Q: What is the target, and where does the binder sit?

A: It is a carrier domain-containing protein from Methylococcaceae, possibly just one domain of it. The binder, a nanobody, covers a mostly helical face where charged side chains surround a hydrophobic patch. Every structure and outcome here is computed, and none is measured.

Q: Numbering runs sequentially along each chain, not by an antibody scheme.

The target is: MTKQQLLRELEILAKAAPGSFDENTRIEGLEGWDSLKTMEFRLLVEEELGRDLDGLKVERARTISDLTILVEDLLEADHP

The starting binder is: EVQLVESGGGLVQAGGSLRLSCVASGIDVSTRSMAWYRQPPGNERDWVATIIRRIIDYADSVKGRFTVSRDNAKNTLYLQMNSLEPEDTATYYCWDARSEIWGQGTLVTVSS

In silico complex, binder last:
């Protein structure tokens, strides 16, 4: 899984347009982001990357980068 | 390798119903975060509905009229559209977030 693929998963979780997120995008401004979406993100990460994320860290994230940094070491390089 | 093929579009009168299908290959729809979008003539693609495992969300404009479902045995995502209105006229696309693959689209025309 690449960082670009992870961003696409976060966009669909938040009901955002494909390609609309960057690392500075704020989570608090996302209408579609709630506690069910944080649980789904944790399940996605466990299934695809094999990491059991701390639920509190996911709940406290303020920006998209706060989520991606939790798994940055597990991400593959982006490619076309 | 990944392909999404939409079908089921057509001409329907206002108040009518259609069921769209998105047949997938190269992915397993039961495990994927997928969505339906639509592109009205001359406009950009708009989000319609999302299915993520068991979470299903709808745009306010279609809530209560449209229903997303899966048939995992057929590897197919469905969009049941009821109470269709002329503003629902668009090309409908399914989308797989992980692969970033779109289908070719299926045209729905709702006449008044």
């Amino acid at each position: 899984m690449t960082k670009q693929q992870l961003l696409r998963e976060l966009e669909i979780l938040a009901k955002a347009a494909p390609g609309s997120f960057d690392e500075n995008t704020r989570i608090e401004g996302l209408e579609g982001w709630d506690s069910l979406k944080t649980m789904e993100f944790r399940l996605l990460v466990e299934e695809e990357l094999g990491r059991d994320l701390d639920g509190l860290k996911v709940e406290r994230a303020r920006t998209i980068s706060d989520l991606t940094i939790l798994v940055e070491d597990l991400l593959e390089a982006d490619h076309p | 390798e990944v392909q999404l093929v939409e079908s089921g579009g057509g001409l329907v009168q206002a108040g009518g119903s259609l069921r769209l299908s998105c047949v997938a290959s190269g992915i397993d729809v039961s495990t994927r975060s997928m969505a339906w979008y639509r592109q009205p003539p001359g406009n950009e693609r708009d989000w319609v509905a999302t299915i993520i495992r068991r979470i299903i969300d709808y745009a306010d404009s279609v809530k209560g009229r449209f229903t997303v479902s899966r048939d995992n045995a057929k590897n197919t995502l469905y969009l049941q559209m009821n109470s269709l209105e002329p503003e629902d006229t668009a090309t409908y696309y399914c989308w797989d977030a992980r692969s970033e693959i779109w289908g070719q689209g299926t045209l729905v025309t709702v006449s008044s």

Would you expect I52A with I55H to help the binder engage the target?

A: No, it should hinder engagement. In the binder's CDR2, Ile52 rests against the target's Leu13 and Glu40, and Ile55 against Leu36, Lys37 and Glu40. The variant cannot be placed reliably. Shrinking one side chain and making the other polar probably weakens that nonpolar contact.

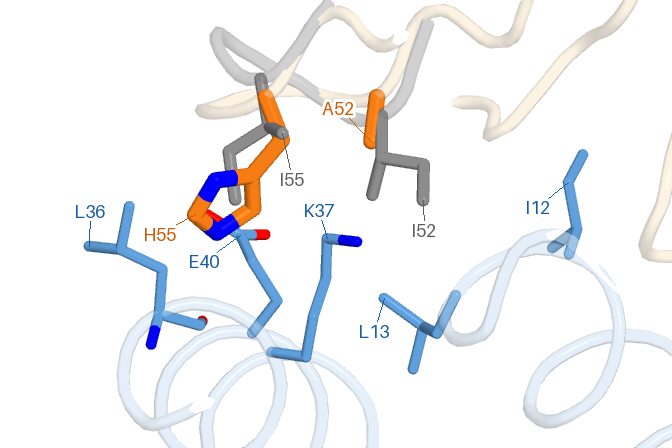
I52A and I55H, overlaid on the earlier pose near target Leu13, Leu36, Lys37 and Glu40, with old side chains gray, new ones orange and target residues blue. Here and below, any dashes link polar atoms that lie close in one sampled model; the text follows the consensus of the predictions, so the two can differ.

Q: Is A35N with T50V an upgrade or a downgrade?

A: A predicted downgrade. Binder Ala35 in CDR1 and Thr50 in CDR2 both touch the target's Ile12, and the variant's position is uncertain. Polar asparagine may suit that hydrophobic neighbor poorly, though the edits are not separated.

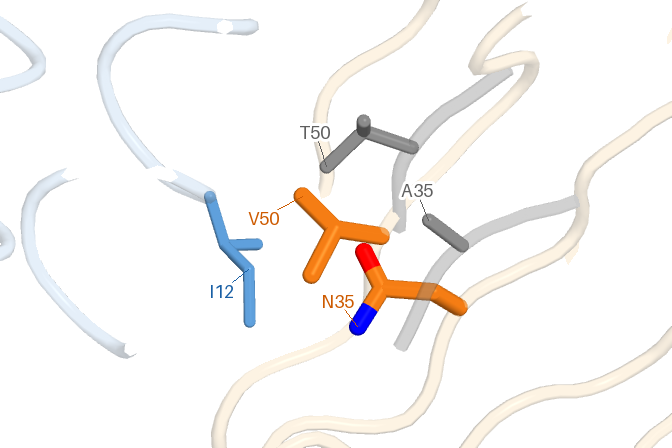
A35N and T50V beside target Ile12.

Q: With I52Y and R53H, would the binder hold on more firmly?

A: No, less firmly, by prediction. Binder Arg53 forms salt bridges with the target's Glu40 and Glu47, which shorter, mostly neutral histidine is unlikely to keep. Tyrosine may also crowd target Leu13. No dependable pose emerges to check either idea.

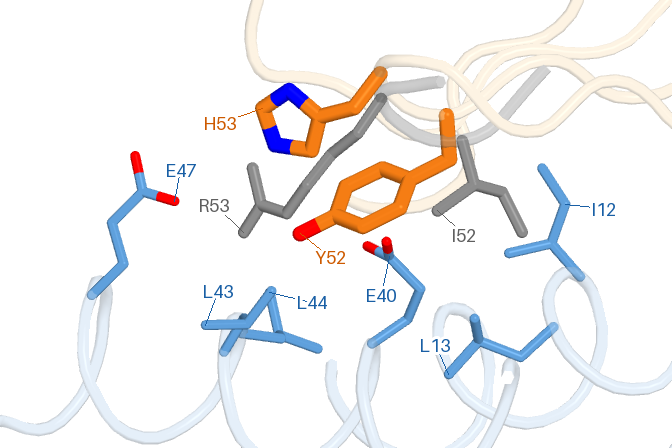
I52Y and R53H, overlaid on the earlier pose near target Leu13, Glu40 and Glu47.

Q: Does A97G with R98H make the association less stable?

A: Yes, it is computed to be less stable. In CDR3, Ala97 touches the target's Arg8 and Ile12, while Arg98 pairs with target Glu9 and Glu48. Losing a methyl group and a full positive charge may explain why the variant has no clear placement.

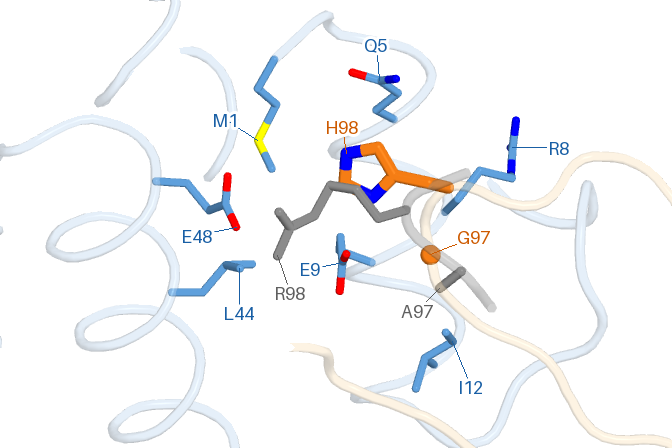
A97G and R98H near target Arg8, Glu9, Ile12 and Glu48.

Q: Would you expect R54S with D57E to help?

A: Yes, it should help, and it becomes the current lead. In CDR2, Asp57 forms a salt bridge with the target's Lys37, and the longer glutamate pairs with Lys15 too. That plausibly contributes. Neither arginine nor serine at binder position 54 makes a lasting contact, though an indirect effect is possible.

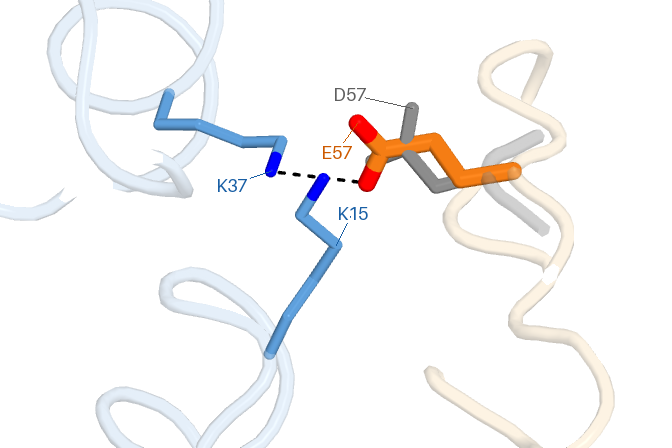
D57E with target Lys15 and Lys37.

Q: Is R53M with R98K an upgrade or a downgrade?

A: A large predicted downgrade, with no trustworthy pose. Binder Arg53 pairs with the target's Glu40 and Glu47, and Arg98 with Glu9 and Glu48. Methionine has no charge, and lysine offers fewer hydrogen bonds than arginine. Disturbing both links to the acidic surface at once may be too much.

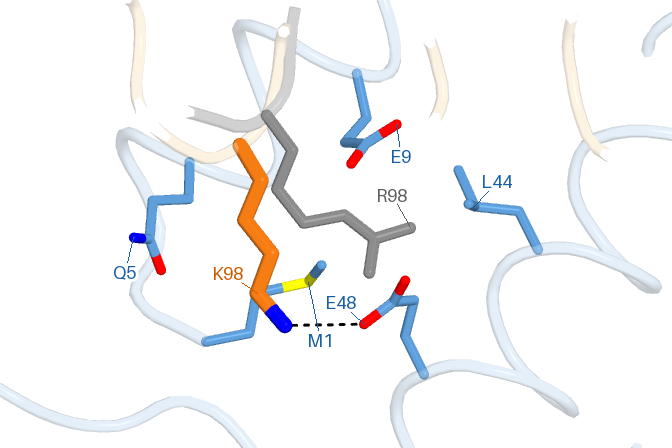
R98K near target Glu9 and Glu48.

Q: Would T50M with E57D give a firmer hold?

A: Yes, the modelled hold is firmer, and this becomes the current lead, keeping Ser54. Binder Thr50 touches the target's Ile12, whereas methionine reaches Leu13 as well. Asp57 retains the salt bridges to both target lysines, so better hydrophobic coverage seems the likelier cause.

Other contacts shift too. Binder framework residues Tyr37 and Trp47 gain hydrogen bonds to the target backbone at Ala16 and Ile12, respectively, while Arg53 leaves target Glu40.

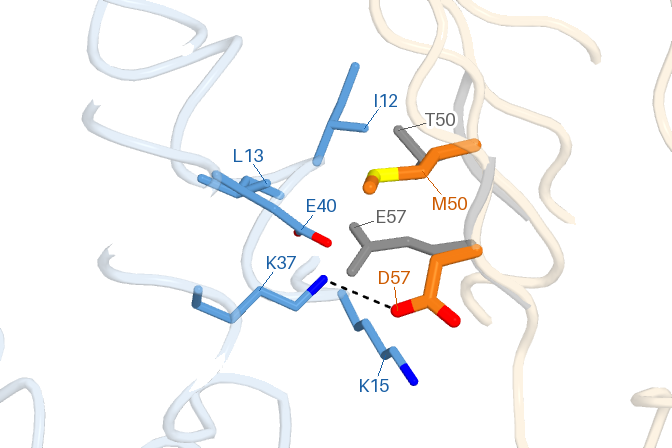
T50M and E57D, with the old binder overlaid on the new pose, near target Ile12, Leu13, Lys15 and Lys37.

Q: Does A97V with R98K destabilize the association?

A: Yes, predicted stability falls. Like alanine, binder Val97 touches the target's Arg8, Glu9 and Ile12. Lys98 stays against target Gln5 but lacks the backbone hydrogen bond Arg98 makes there, and binder Trp95 loses contact with Ile12. Branched valine may be nudging CDR3 out of position.

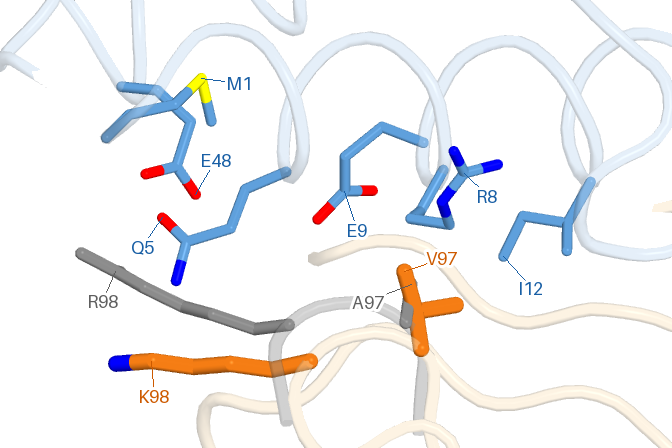
A97V and R98K near target Gln5, Arg8, Glu9 and Ile12.

Q: Would you expect T31E with R98G to help?

A: No, predicted engagement seems unaffected, so the current lead stays. Thr31 in CDR1 only grazes the target's Glu48, and glutamate makes no persistent contact. Gly98 gives up the hydrogen bond to target Gln5 and hardly reaches it. Binder Ser54 gains a hydrogen bond to target Glu47, perhaps compensating. Arg98 appears dispensable in this setting.

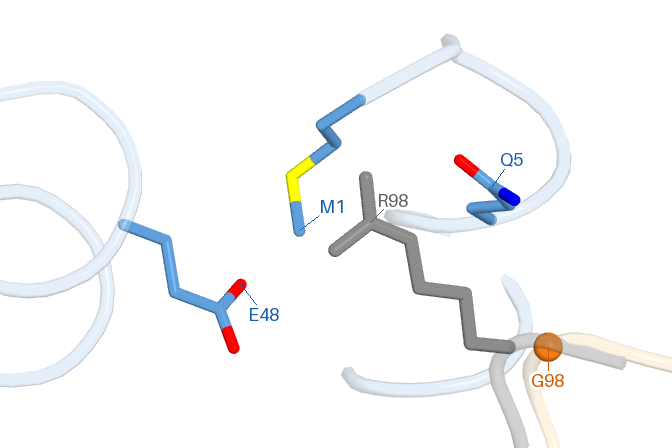
R98G near target Met1, Gln5 and Glu48.

Q: Is T31L with E100M an upgrade or a downgrade?

A: Neither; the prediction is a sideways move, and it is not kept. Binder Leu31, like threonine, just brushes the target's Glu48. In CDR3, Glu100 has a hydrogen bond to target Gln4 and a salt bridge to Arg8, while methionine merely lies against Arg8. Those polar links may be worth little because water competes for them.

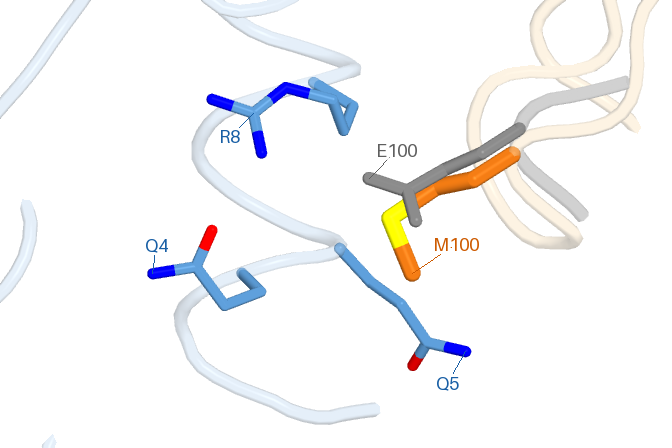
E100M near target Gln4, Gln5 and Arg8.

Q: Would M50T with A97V tighten the hold?

A: No, the predicted hold is far weaker, and the placement is uncertain. Threonine probably gives up binder Met50's reach across the target's Ile12 and Leu13. Valine also adds bulk where binder Ala97 already meets target Arg8, Glu9 and Ile12.

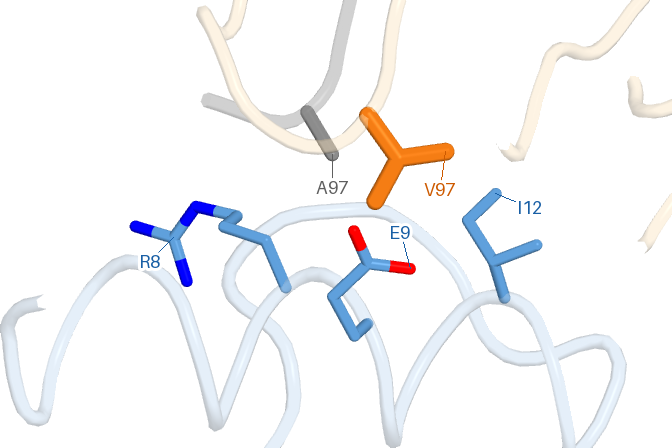
A97V beside target Arg8, Glu9 and Ile12.

Q: Does R53I with A97V make the association less stable?

A: Yes, much less stable in the prediction, with no reliable pose. Binder Arg53 now pairs with the target's Glu47 and Glu48, which isoleucine cannot do. Yet Val97, next to target Ile12, recurs in another losing pair, so the lost charge need not be the cause.

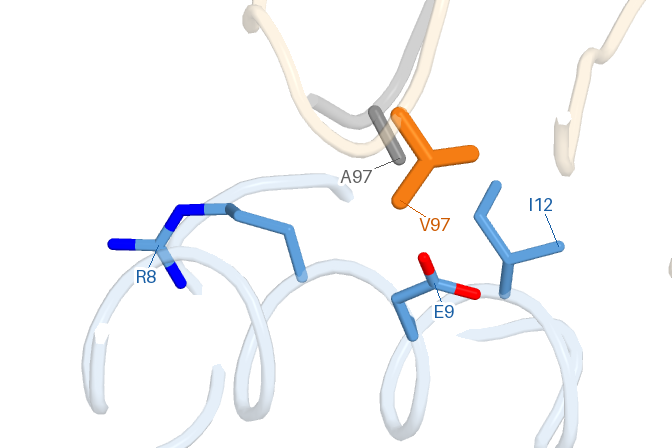
A97V with target Arg8, Glu9 and Ile12.

Q: Would you expect R32S with R53M to help?

A: Yes, it should help, and it becomes the current lead. Position 32 in CDR1 has no consistent contact before or after. Binder Met53 gives up arginine's salt bridges but lies along the target's Glu47 and Glu48, and Arg98 regains a salt bridge to target Glu9.

A flexible, nonpolar chain can rest against the carbon portion of glutamates, which may help here. R53M also appears in the poorly rated pair with R98K, so its value may depend on its neighbors, and R32S could contribute indirectly.

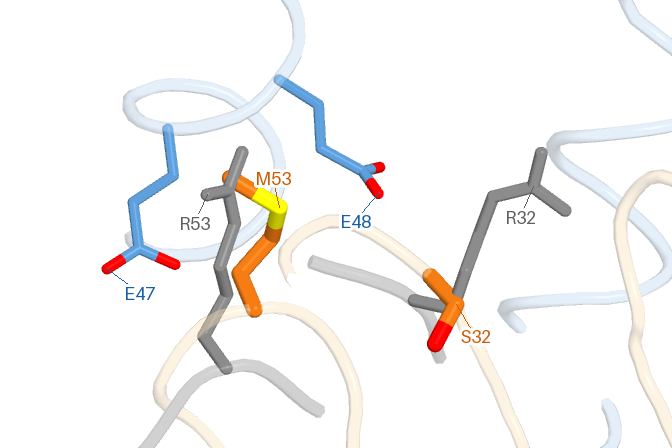
R32S and R53M, with target Glu47 and Glu48.

Q: Is I55V with D57G an upgrade or a downgrade?

A: A large computed downgrade, leaving the binder's position unresolved. Its Ile55 now sits against the target's Glu40, Leu43 and Leu44, and Asp57 pairs with Lys15 and Lys37. Valine shortens the hydrophobic reach and glycine removes the charge. Any relief of repulsion between Asp57 and target Glu40 seems insufficient.

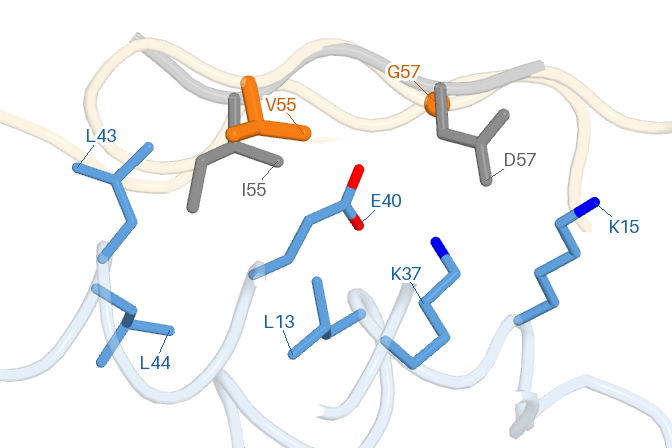
I55V and D57G, overlaid on the earlier pose near target Lys15, Lys37, Leu43 and Leu44.

Q: Would M53H with D57E hold the target more firmly?

A: No, far less firmly, as modelled. Binder His53 keeps methionine's contacts and adds a hydrogen bond to the target's Glu48. However, Glu57 pairs with target Lys37 alone, losing Lys15, and binder Tyr58 loses its backbone hydrogen bond to Lys15. Binder Met50 also leaves target Ile12. CDR2 apparently sits less well, although Glu57 is acceptable in an earlier lead.

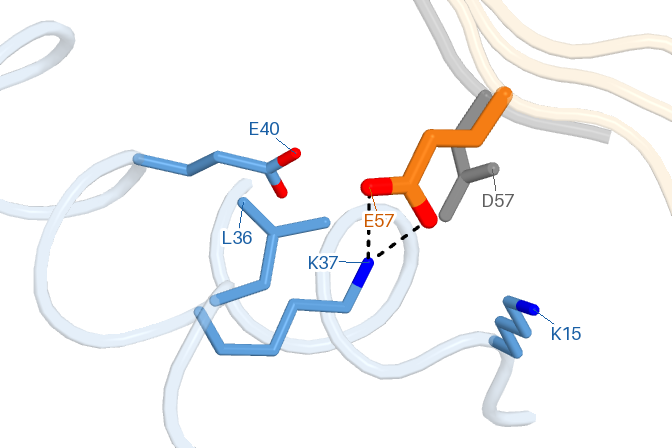
D57E near target Lys15, Lys37 and Glu40.

Q: Does I55G with R98Y destabilize the association?

A: Yes, the predicted loss is large, and no convincing pose remains. Glycine removes the side chain that binder Ile55 lays on the target's Leu43 and Leu44. Tyrosine cannot reproduce binder Arg98's salt bridges to target Glu9 and Glu48. Either could account for the loss.

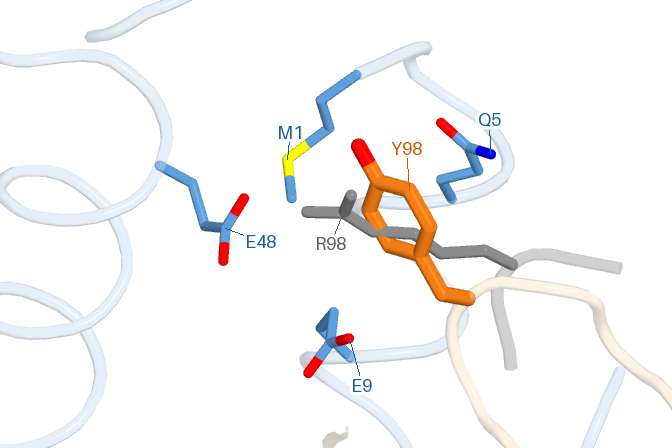
R98Y near target Gln5, Glu9 and Glu48.

Q: Would you expect I52M with E100Y to help?

A: No, computed engagement is about the same, and the current lead stands. Binder Met52 keeps isoleucine's contacts with the target's Glu9, Ile12 and Leu44, and adds Leu13. Tyr100 trades glutamate's polar links to target Gln4 and Arg8 for contact along Gln4, Gln5 and Arg8 and a hydrogen bond to Gln5's backbone. These exchanges seem to balance.

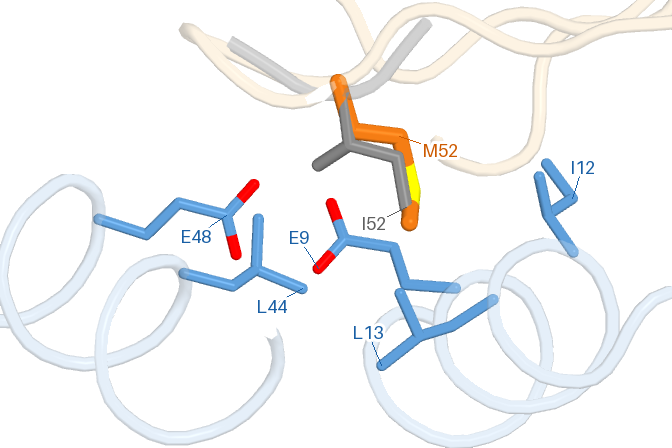
I52M among target Glu9, Ile12, Leu13 and Leu44.

Q: Is S33F with R98H an upgrade or a downgrade?

A: A large predicted downgrade, and the variant cannot be positioned with confidence. Ser33 in CDR1 hydrogen-bonds to the target's Glu9 and Glu48, the same acids that binder Arg98 pairs with. Phenylalanine is bulky and has no hydroxyl, and histidine is mostly uncharged, so both acids probably lose their partners.

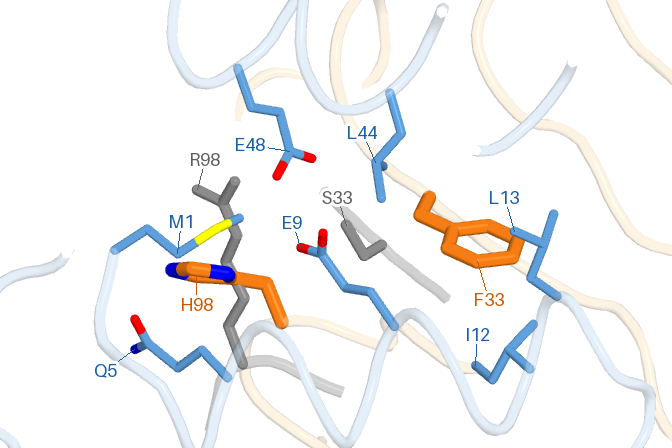
S33F and R98H near target Gln5, Glu9 and Glu48.

Q: Which design is best overall?

A: The lead from trial 13, carrying R32S, T50M, R53M and R54S, with position 57 back at aspartate. Its predicted binding is far better than the starting binder's, though the modelled interface is only moderately certain.

Its sequence is: EVQLVESGGGLVQAGGSLRLSCVASGIDVSTSSMAWYRQPPGNERDWVAMIIMSIIDYADSVKGRFTVSRDNAKNTLYLQMNSLEPEDTATYYCWDARSEIWGQGTLVTVSS

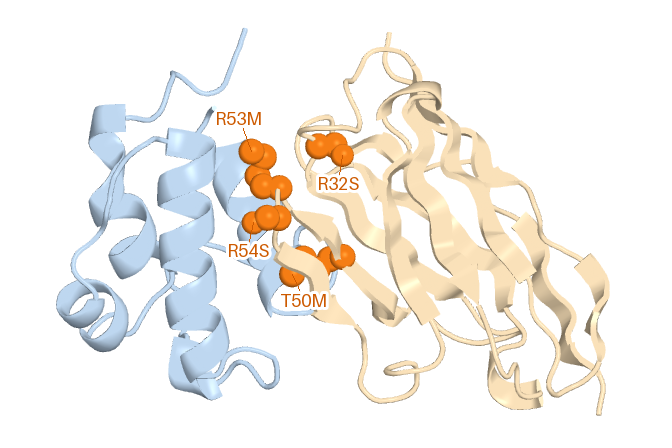
The final complex, with the target pale blue, the binder pale orange and side chains that differ from the start as orange spheres.

Q: What does this target want from a binder?

A: The edits come in pairs, so individual preferences are inferences. The predictions favor nonpolar coverage of the target's Ile12, Leu13, Leu43 and Leu44, supplied by binder Met50, Ile55 and isoleucine or methionine at 52. The framework shares the work, with Tyr37 and Trp47 meeting target Ile12, and Tyr37 and Trp102 joining CDR3's Trp95 against Pro18.

Around that patch, they favor an acid at binder position 57, aspartate in the best design, for the target's Lys15 and Lys37. Small, polar Ser33 and charged Arg98 suit target Glu9 and Glu48, although one variant tolerates glycine at 98. Met53 and Ser54 suit the area around target Glu47, while binder positions 31 and 100 appear permissive.

The predictions argue against replacing the binder's small Ala35, Ala97 or Ser33, shortening Met50 or Ile55, placing alanine or tyrosine at 52, and removing the charge at 57. They also disfavor changing Arg53 and Arg98 together. An added hydrogen bond is not expected to help if it comes at the cost of the surrounding fit.